# Side-chain changes in an antibody Fv against a Pseudomonas thioredoxin domain

The target is a thioredoxin domain-containing protein from Pseudomonas, possibly represented here by just one domain. Its site spans an exposed strand, the preceding loop and neighboring helices.

Target sequence: MSVITIDDETFTVEVHQSKIPVVLAFISDNKASGRMKDVLDELAQDLGGKVKVAQKKFEATGMLEKNYDVQSAPTTLLIQTETVVGQYSSDWFKNKIESSLNL

Starting Fv, heavy and light chains: VH: EVQLVESGAEVKKPGASVKVSCKASGYTFTNHFIHWVRQAPGQRLEWMGWILPYNGDTKYSQKFQDRVTITRDTSASTAYMELSSLRSEDTAIYYCARGLPPNVISLNGRSLANFHYWGQGTLVTVSS VL: QSALTQPASVSGSPGQSITISCTGTSSDVGNLDYVSWFQQHPGKAPKLMLYDVSRRPSGVSSRFSGSKSGNTASLTISGLQAEDEADYYCSSEASDNGRVFGGGTKLTVL

The two are predicted to dock like this:
Amino acid sequence: MSVITIDDETFTVEVHQSKIPVVLAFISDNKASGRMKDVLDELAQDLGGKVKVAQKKFEATGMLEKNYDVQSAPTTLLIQTETVVGQYSSDWFKNKIESSLNL
Amino acid sequence: EVQLVESGAEVKKPGASVKVSCKASGYTFTNHFIHWVRQAPGQRLEWMGWILPYNGDTKYSQKFQDRVTITRDTSASTAYMELSSLRSEDTAIYYCARGLPPNVISLNGRSLANFHYWGQGTLVTVSS
Amino acid sequence: QSALTQPASVSGSPGQSITISCTGTSSDVGNLDYVSWFQQHPGKAPKLMLYDVSRRPSGVSSRFSGSKSGNTASLTISGLQAEDEADYYCSSEASDNGRVFGGGTKLTVL
């Protein structure tokens, strides 16, 4: 599986209506965002089909940024709709990201 | 722009009830908790409770749970706080504030900005 | 139940730096990893100045910074200006998505 790119117009179909948990990263051109993209690629490869991995270009005035109150890039969220139960704990995802970013 | 606009000031007598509205715009109303916080003159901010507009779930602080009812109208993107059996010490400014999404966790060691947007406040005066 | 303690007041002169502390006093209040700071001018709604200990929302001056050590969070305002005169509240999240506020600190700019 590969990382998908979304925007304000595709969010509802790709994230809100997702039947599996979504890992969504808000990304810019900075170096930390580049490292996060590498982590997202690993997650998509390792967990394809069990989670959806997505990215969005960070826009301070964007609707998604306002809906999730995202103030900076990179910001990476685990989104679970009430109709979807993830198989992995949030601690597992945090540890995976921290390990991949050498934190 | 995200905005929370509250209803106008109210003057009430002891024993009455008041219902304050909070109309949200600029975001998806059902995706965030809405909190109610009050502040009596010269006093600290005091959390009263929250509602999740998606399903109507509520949680109230123990201090207010016998007198407060928080509701919403999703078609009007509006939350309401009703406080009953008013006393003079209930004279305060009542704020609504946008909380976090209930189904979202930050994964890179950063929390989301909680309570970033507030209503302008509604003065409720309780006097005989 | 409040578990966050702030000094009642602090003061400073224009151009100085000042620090306002926020100390957790109960294990039932979440630790301060997610502390927020609010500025409130008279008659106005609180304004979010910092969240997640040290992060500034868009539009907040870099003169406002935050830190945490143990059970104490700190808000530092550098280059103090007259408009910084206000009440300042720290806040933490409770496990039930509720909110706990500190007692507030009145900042006077002399």
């Amino acid at each position: 599986m590969s990382v998908i790119t979304i925007d304000d117009e595709t969010f509802t179909v790709e994230v809100h209506q997702s039947k599996i948990p979504v890992v969504l990263a808000f990304i810019s051109d900075n170096k930390a965002s580049g490292r996060m993209k590498d982590v997202l690629d690993e997650l998509a490869q390792d967990l394809g089909g069990k989670v959806k991995v997505a990215q969005k270009k960070f826009e301070a005035t964007g609707m998604l940024e306002k809906n999730y109150d995202v103030q900076s890039a990179p910001t990476t969220l685990l989104i679970q709709t009430e109709t979807v139960v993830g198989q992995y704990s949030s601690d597992w995802f945090k540890n995976k990201i921290e390990s991949s970013l050498n934190l | 722009e995200v905005q929370l606009v509250e209803s106008g000031a109210e003057v009430k007598k002891p024993g009455a009830s008041v219902k304050v509205s909070c109309k949200a715009s600029g975001y998806t109303f059902t995706n965030h908790f809405i909190h109610w916080v009050r502040q009596a003159p010269g006093q600290r901010l005091e959390w009263m409770g929250w509602i999740l507009p998606y399903n109507g779930d509520t949680k109230y602080s123990q201090k207010f749970q016998d007198r407060v009812t928080i509701t919403r109208d999703t078609s009007a993107s509006t939350a309401y706080m009703e406080l009953s059996s008013l006393r003079s010490e209930d004279t305060a400014i009542y704020y609504c504030a946008r909380g976090l999404p209930p189904n979202v966790i930050s994964l890179n060691g950063r929390s989301l900005a909680n309570f970033h947007y507030w209503g302008q406040g509604t003065l409720v005066t309780v006097s005989s | 139940q409040s578990a966050l303690t702030q000094p009642a007041s602090v003061s400073g002169s224009p151009g100085q730096s000042i620090t306002i502390s926020c100390t957790g006093t109960s294990s039932d209040v979440g630790n301060l990893d997610y502390v927020s700071w609010f500025q409130q001018h008279p008659g106005k709604a609180p304004k979010l100045m910092l969240y997640d200990v040290s992060r500034r929302p868009s539009g907040v001056s870099s003169r406002f910074s935050g830190s945490k050590s143990g059970n104490t969070a700190s808000l530092t305002i550098s280059g103090l200006q007259a408009e910084d005169e206000a009440d300042y509240y720290c806040s933490s999240e409770a496990s039930d998505n509720g909110r706990v506020f500190g007692g507030g600190t009145k900042l006077t700019v002399l």

All structures and binding outcomes are computed predictions, not measurements. Numbering runs sequentially along each chain and follows no antibody scheme. Each variant is compared with the parent sequence, the best design up to that point.

1. Heavy Leu107Tyr changes a CDR-H3 leucine that lies against target Val23, Thr76, Leu77, Leu78, Phe93 and Ile97, with a backbone hydrogen bond to Thr76. Under this change, predicted affinity goes down, and the parent stays. The variant cannot be placed reliably, so its contacts are unknown. A larger ring with a polar hydroxyl may fit this hydrophobic groove poorly.

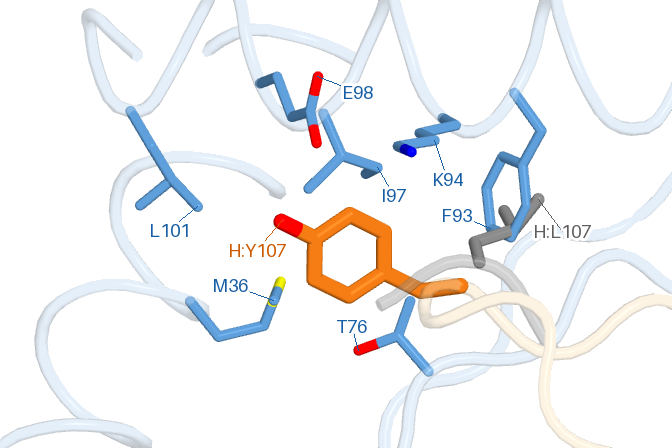
Heavy Leu107Tyr near target Thr76, Phe93 and Ile97, with the old side chain gray, the new one orange and target residues blue. Dashes in these pictures mark polar contacts in a single prediction; the description keeps to bonds found in a majority of the models.

2. Heavy Asn31Thr + His116Arg changes a CDR-H1 residue without a stable contact and a CDR-H3 histidine hydrogen-bonded to target Asp69. Once these are introduced, the Fv becomes a tighter predicted binder and the new parent. Heavy Arg116 forms a salt bridge with Asp69, while heavy Thr31 grazes target Asn67 and Tyr68. Charge pairing is a plausible cause, but neither change is tested alone.

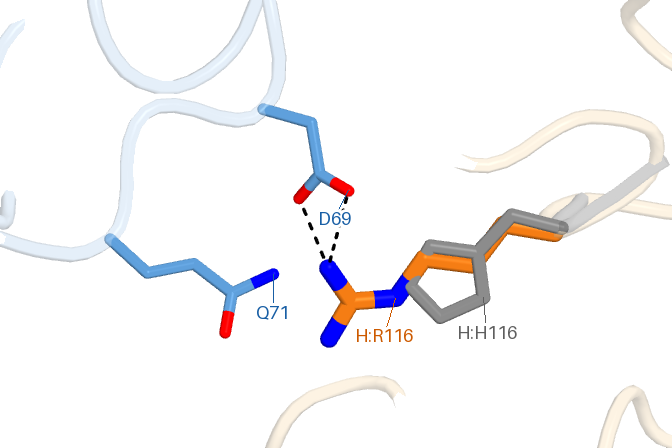
Heavy His116Arg near target Asp69 and Gln71, with the old binder superimposed on the new pose.

3. Heavy Asn108Ile replaces a CDR-H3 asparagine hydrogen-bonded to the backbone of target Thr76. Following this change, the Fv is predicted to bind much more strongly, and it becomes the parent. The pose shifts, and the isoleucine meets target Met36, Ile97 and Leu101 while bonding to Thr76 through its backbone. Burying a nonpolar side chain among these hydrophobic residues probably explains the gain, although new backbone bonding between heavy Asn103 and target Thr81 may contribute.

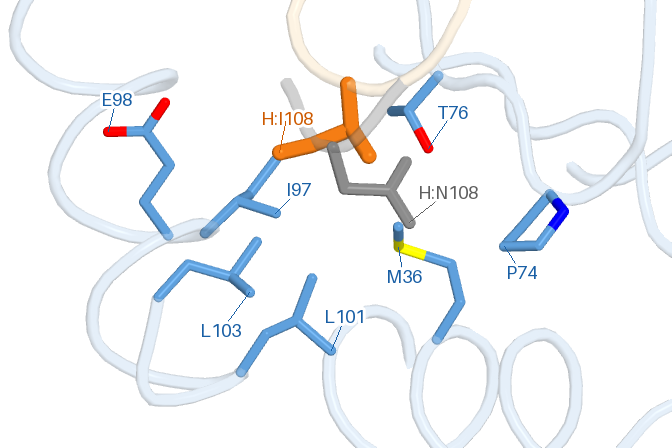
Heavy Asn108Ile near target Met36, Thr76, Ile97 and Leu101.

4. Heavy Pro102Tyr + light Ala94Leu changes residues in CDR-H3 and CDR-L3, neither with a lasting target contact. This variant's predicted affinity decreases sharply, so the parent is retained. The tyrosine only brushes target Glu82, the leucine makes no stable contact, and heavy Asn103 loses its hold on target Thr81 and Glu82. Either change could disturb the shape of CDR-H3.

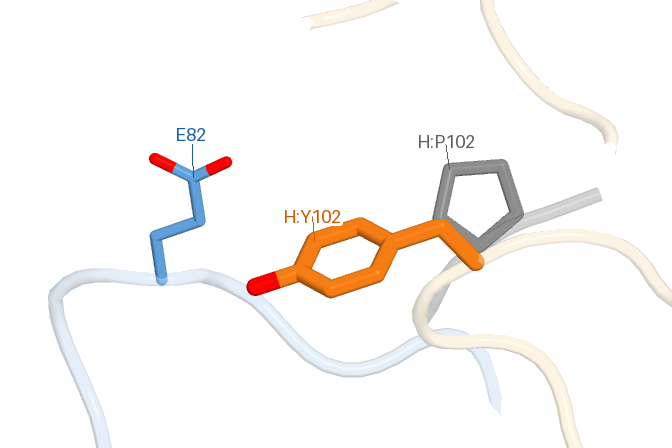
Heavy Pro102Tyr beside target Glu82.

5. Heavy Pro102Tyr + Arg110Pro combines the same tyrosine with replacement of a CDR-H3 arginine that rests against target Gln71 and pairs with its backbone. The modeled complex suggests that this greatly loosens binding relative to the parent, which stays. Heavy Tyr102 finds no stable partner, heavy Pro110 only skims target Ser72 and Thr75, and heavy Leu112 loses its backbone bond to target Tyr68. Proline has no amide hydrogen and restricts the backbone, which may disrupt pairing here, though the changes are not separated.

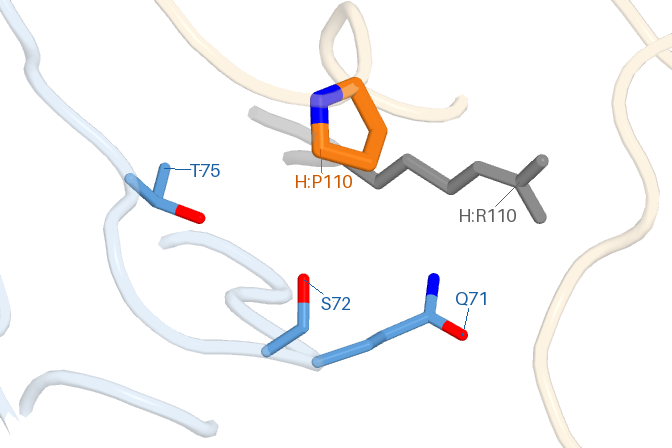
Heavy Arg110Pro near target Gln71, Ser72 and Thr75.

6. Heavy Leu112Phe enlarges a CDR-H3 residue that contacts target Tyr68 and Leu77 and bonds to the Tyr68 backbone. Under this change, predicted affinity goes down steeply, and the parent is kept. Phenylalanine touches the same residues but lacks the backbone bond. The ring may be too bulky to sit as leucine does.

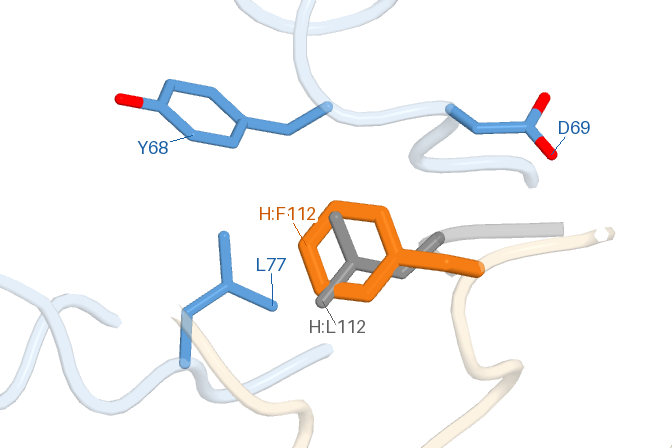
Heavy Leu112Phe near target Tyr68, Asp69 and Leu77.

7. Heavy Thr31Tyr + Leu112Pro changes the threonine at the edge of target Asn67 and the leucine against target Tyr68 and Leu77. Once these are introduced, the Fv becomes a weaker predicted binder, and neither is carried forward. The tyrosine reaches target Phe11, His16 and Asn67. The proline touches Tyr68 but gives up Leu77 and the backbone bond, and heavy Arg110 and Ser111 lose target Gln71 and Val70, respectively. These CDR-H3 losses may outweigh any benefit from the tyrosine.

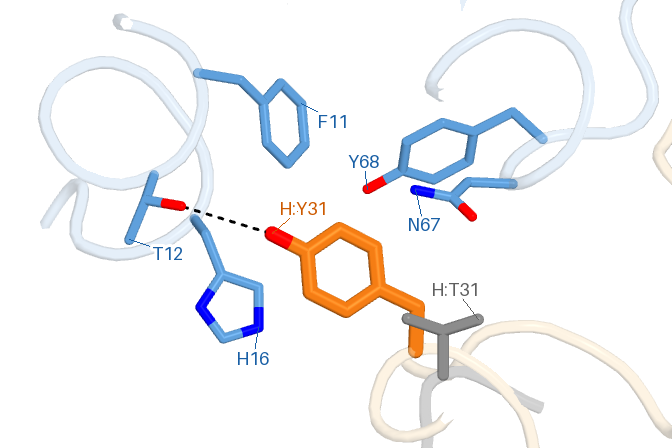
Heavy Thr31Tyr near target Phe11, His16 and Asn67.

8. Heavy His32Asn + Ile105Thr changes a CDR-H1 histidine bonded to the backbone of target Asn67, and a CDR-H3 isoleucine that pairs with the target Leu78 backbone and touches Leu78, Thr81 and Ser90. Following these changes, the Fv is predicted to bind more strongly and becomes the parent. Heavy Asn32 keeps the bond to the Asn67 backbone and also bonds to its side chain, which heavy Thr31 now engages in place of heavy Thr28. Heavy Thr105 retains only the Leu78 interactions. Better polar pairing around Asn67 may be responsible, but either change could supply the gain.

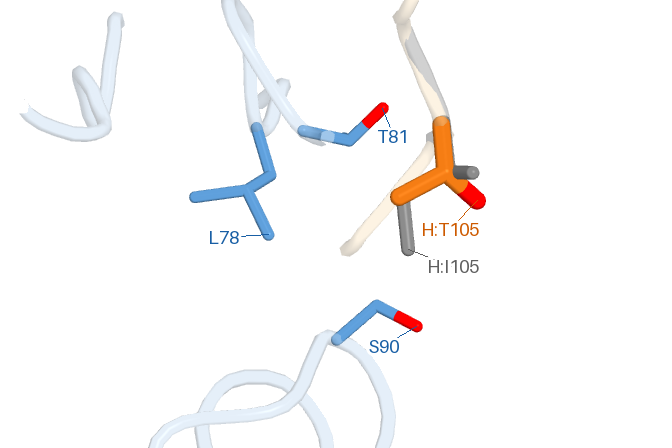
Heavy Ile105Thr near target Leu78, Thr81 and Ser90.

9. Heavy Arg110Pro, now alone, replaces the arginine paired with target Gln71. This variant's predicted affinity decreases, leaving the parent in place. Proline again makes only glancing contact with target Ser72 and Thr75, and heavy Asn103 loses backbone pairing with target Thr81. Losing both the backbone bond and the side-chain contact at Gln71 is a likely cost.

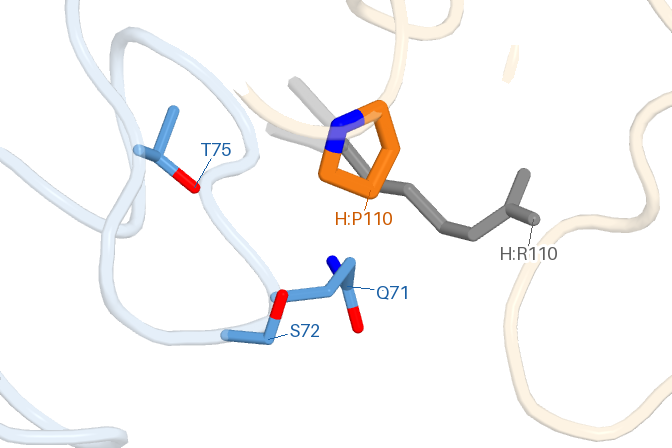
Heavy Arg110Pro beside target Gln71, Ser72 and Thr75.

10. Heavy Leu112Phe is applied to the current parent, where the leucine still meets target Tyr68 and Leu77 and bonds to the Tyr68 backbone. The modeled complex suggests that it loosens binding, so leucine stays. As in variant 6, the ring preserves the side-chain contacts without the backbone bond, consistent with a poorer fit.

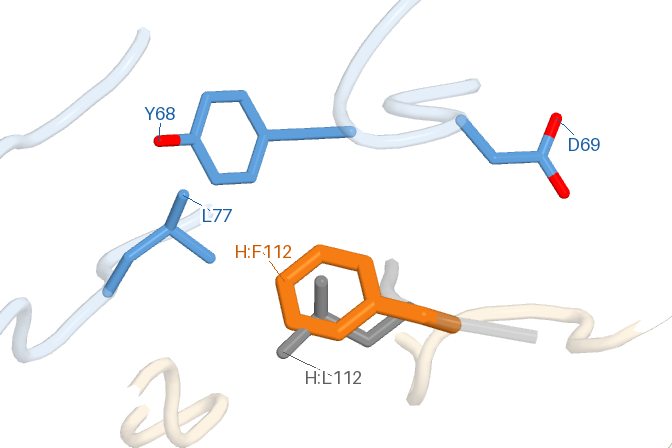
Heavy Leu112Phe beside target Tyr68, Asp69 and Leu77.

11. Heavy Leu52Asn changes a CDR-H2 residue with no persistent target contact. Under this change, predicted affinity goes down markedly, and the parent is kept. Asparagine has no stable contact either, yet heavy Asn32 loses its bond to the target Asn67 side chain and heavy Asn103 loses backbone pairing with target Thr81. Direct contacts do not explain the result; the leucine may support neighboring loops.

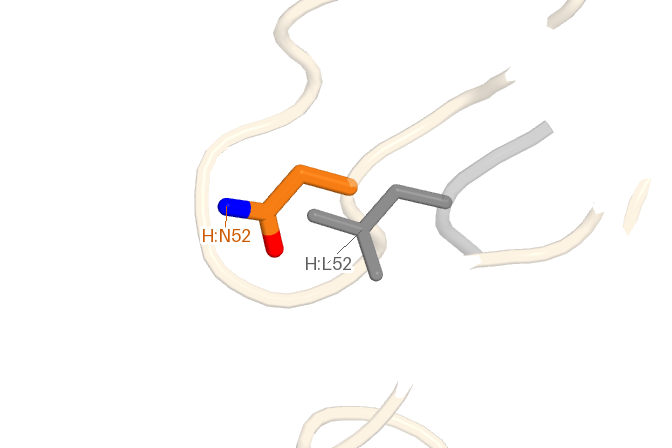
Heavy Leu52Asn, with no target residue close enough to be drawn.

12. Heavy Tyr27Asn replaces a CDR-H1 ring lying against target Lys66 and Asn67. Once it is introduced, the Fv becomes a much weaker predicted binder, and the parent stays. No dependable pose emerges. The smaller side chain may remove both contact surface and support for CDR-H1.

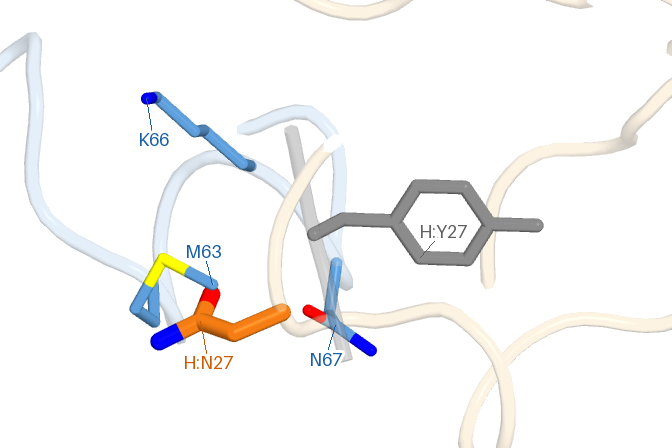
Heavy Tyr27Asn near target Met63, Lys66 and Asn67, with the variant superimposed on the earlier design's pose.

13. Heavy Arg110Pro + Leu112Phe changes the residues paired with the backbones of target Gln71 and Tyr68. Following these changes, the Fv is predicted to bind more weakly, and neither is kept. Proline has no stable contact, phenylalanine touches target Tyr68 and Leu77 without the backbone bond, and heavy Ser111 and Ala113 lose their respective interactions with target Val70 and Asp69. This stretch of CDR-H3 appears to loosen from the target loop.

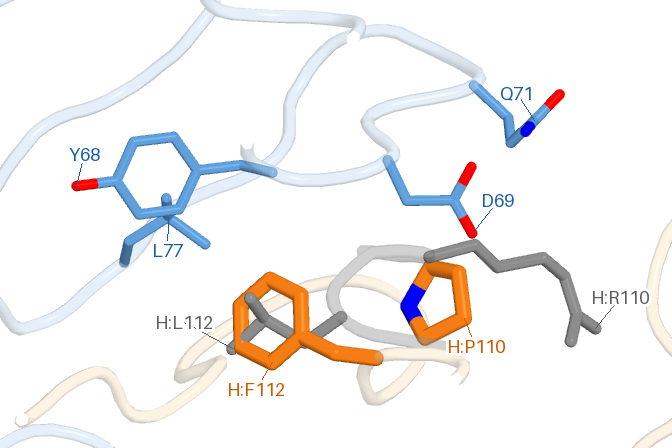
Heavy Arg110Pro + Leu112Phe near target Tyr68, Asp69, Gln71 and Leu77.

14. Heavy Leu112Phe + light Ala94Leu changes the leucine at target Tyr68 and Leu77 and an alanine without stable target contact. This variant's predicted affinity decreases greatly, so the parent remains. Phenylalanine again keeps its side-chain contacts without the backbone bond, and light Leu94 finds no lasting partner. The drop exceeds that of variant 10, suggesting an indirect cost from the light-chain change.

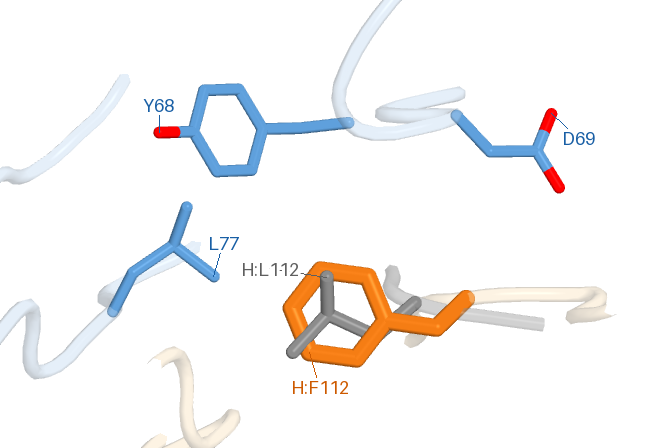
Heavy Leu112Phe with target Tyr68, Asp69 and Leu77.

15. Heavy Pro102Tyr + Leu112Phe changes the proline without stable target contact and the leucine at target Tyr68 and Leu77. The modeled complex suggests that this loosens binding substantially, and the parent stays. The tyrosine contacts target Glu82 and the phenylalanine retains the Tyr68 backbone bond, but heavy Thr31 and Asn32 lose their bonds to target Asn67. Comparison with variant 10 suggests an added cost from Pro102Tyr, perhaps because proline shapes CDR-H3.

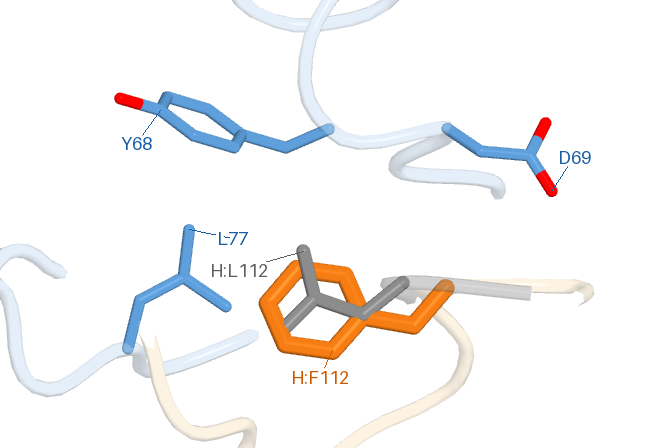
Heavy Leu112Phe alongside target Tyr68, Asp69 and Leu77.

The best design is variant 8, predicted to bind far more strongly than the start. It carries heavy Asn31Thr + His32Asn + Ile105Thr + Asn108Ile + His116Arg and an unchanged light chain, and its interface is modeled with confidence.

Final sequence: VH: EVQLVESGAEVKKPGASVKVSCKASGYTFTTNFIHWVRQAPGQRLEWMGWILPYNGDTKYSQKFQDRVTITRDTSASTAYMELSSLRSEDTAIYYCARGLPPNVTSLIGRSLANFRYWGQGTLVTVSS VL: QSALTQPASVSGSPGQSITISCTGTSSDVGNLDYVSWFQQHPGKAPKLMLYDVSRRPSGVSSRFSGSKSGNTASLTISGLQAEDEADYYCSSEASDNGRVFGGGTKLTVL

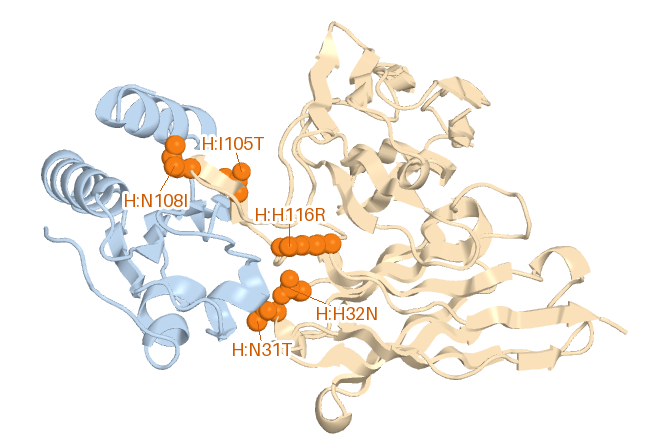
The whole final complex, with the target pale blue, the binder pale orange and side chains that differ from the start shown as orange spheres.

The predictions favor a CDR-H3 that pairs its backbone with the target through heavy positions 103, 105, 107, 108, 110 and 112. They favor aliphatic side chains at the hydrophobic surfaces: heavy Leu107 by target Phe93 and Ile97, heavy Ile108 by target Met36 and Ile97, and heavy Leu112 by target Tyr68 and Leu77. Ile108 gives the clearest single gain. Heavy Tyr27 is preferred against target Lys66 and Asn67. Small polar residues at heavy 31 and 32 near target Asn67, threonine at heavy 105, and arginine at heavy 116 opposite target Asp69 are supported only through paired changes.

The predictions disfavor aromatic rings at heavy 107 and 112, proline at heavy 110, and asparagine at heavy 27 and 52. Tyrosine at heavy 102, proline at heavy 112 and leucine at light 94 also fare poorly, though only in combinations. Even a position with no direct target contact can be costly to change.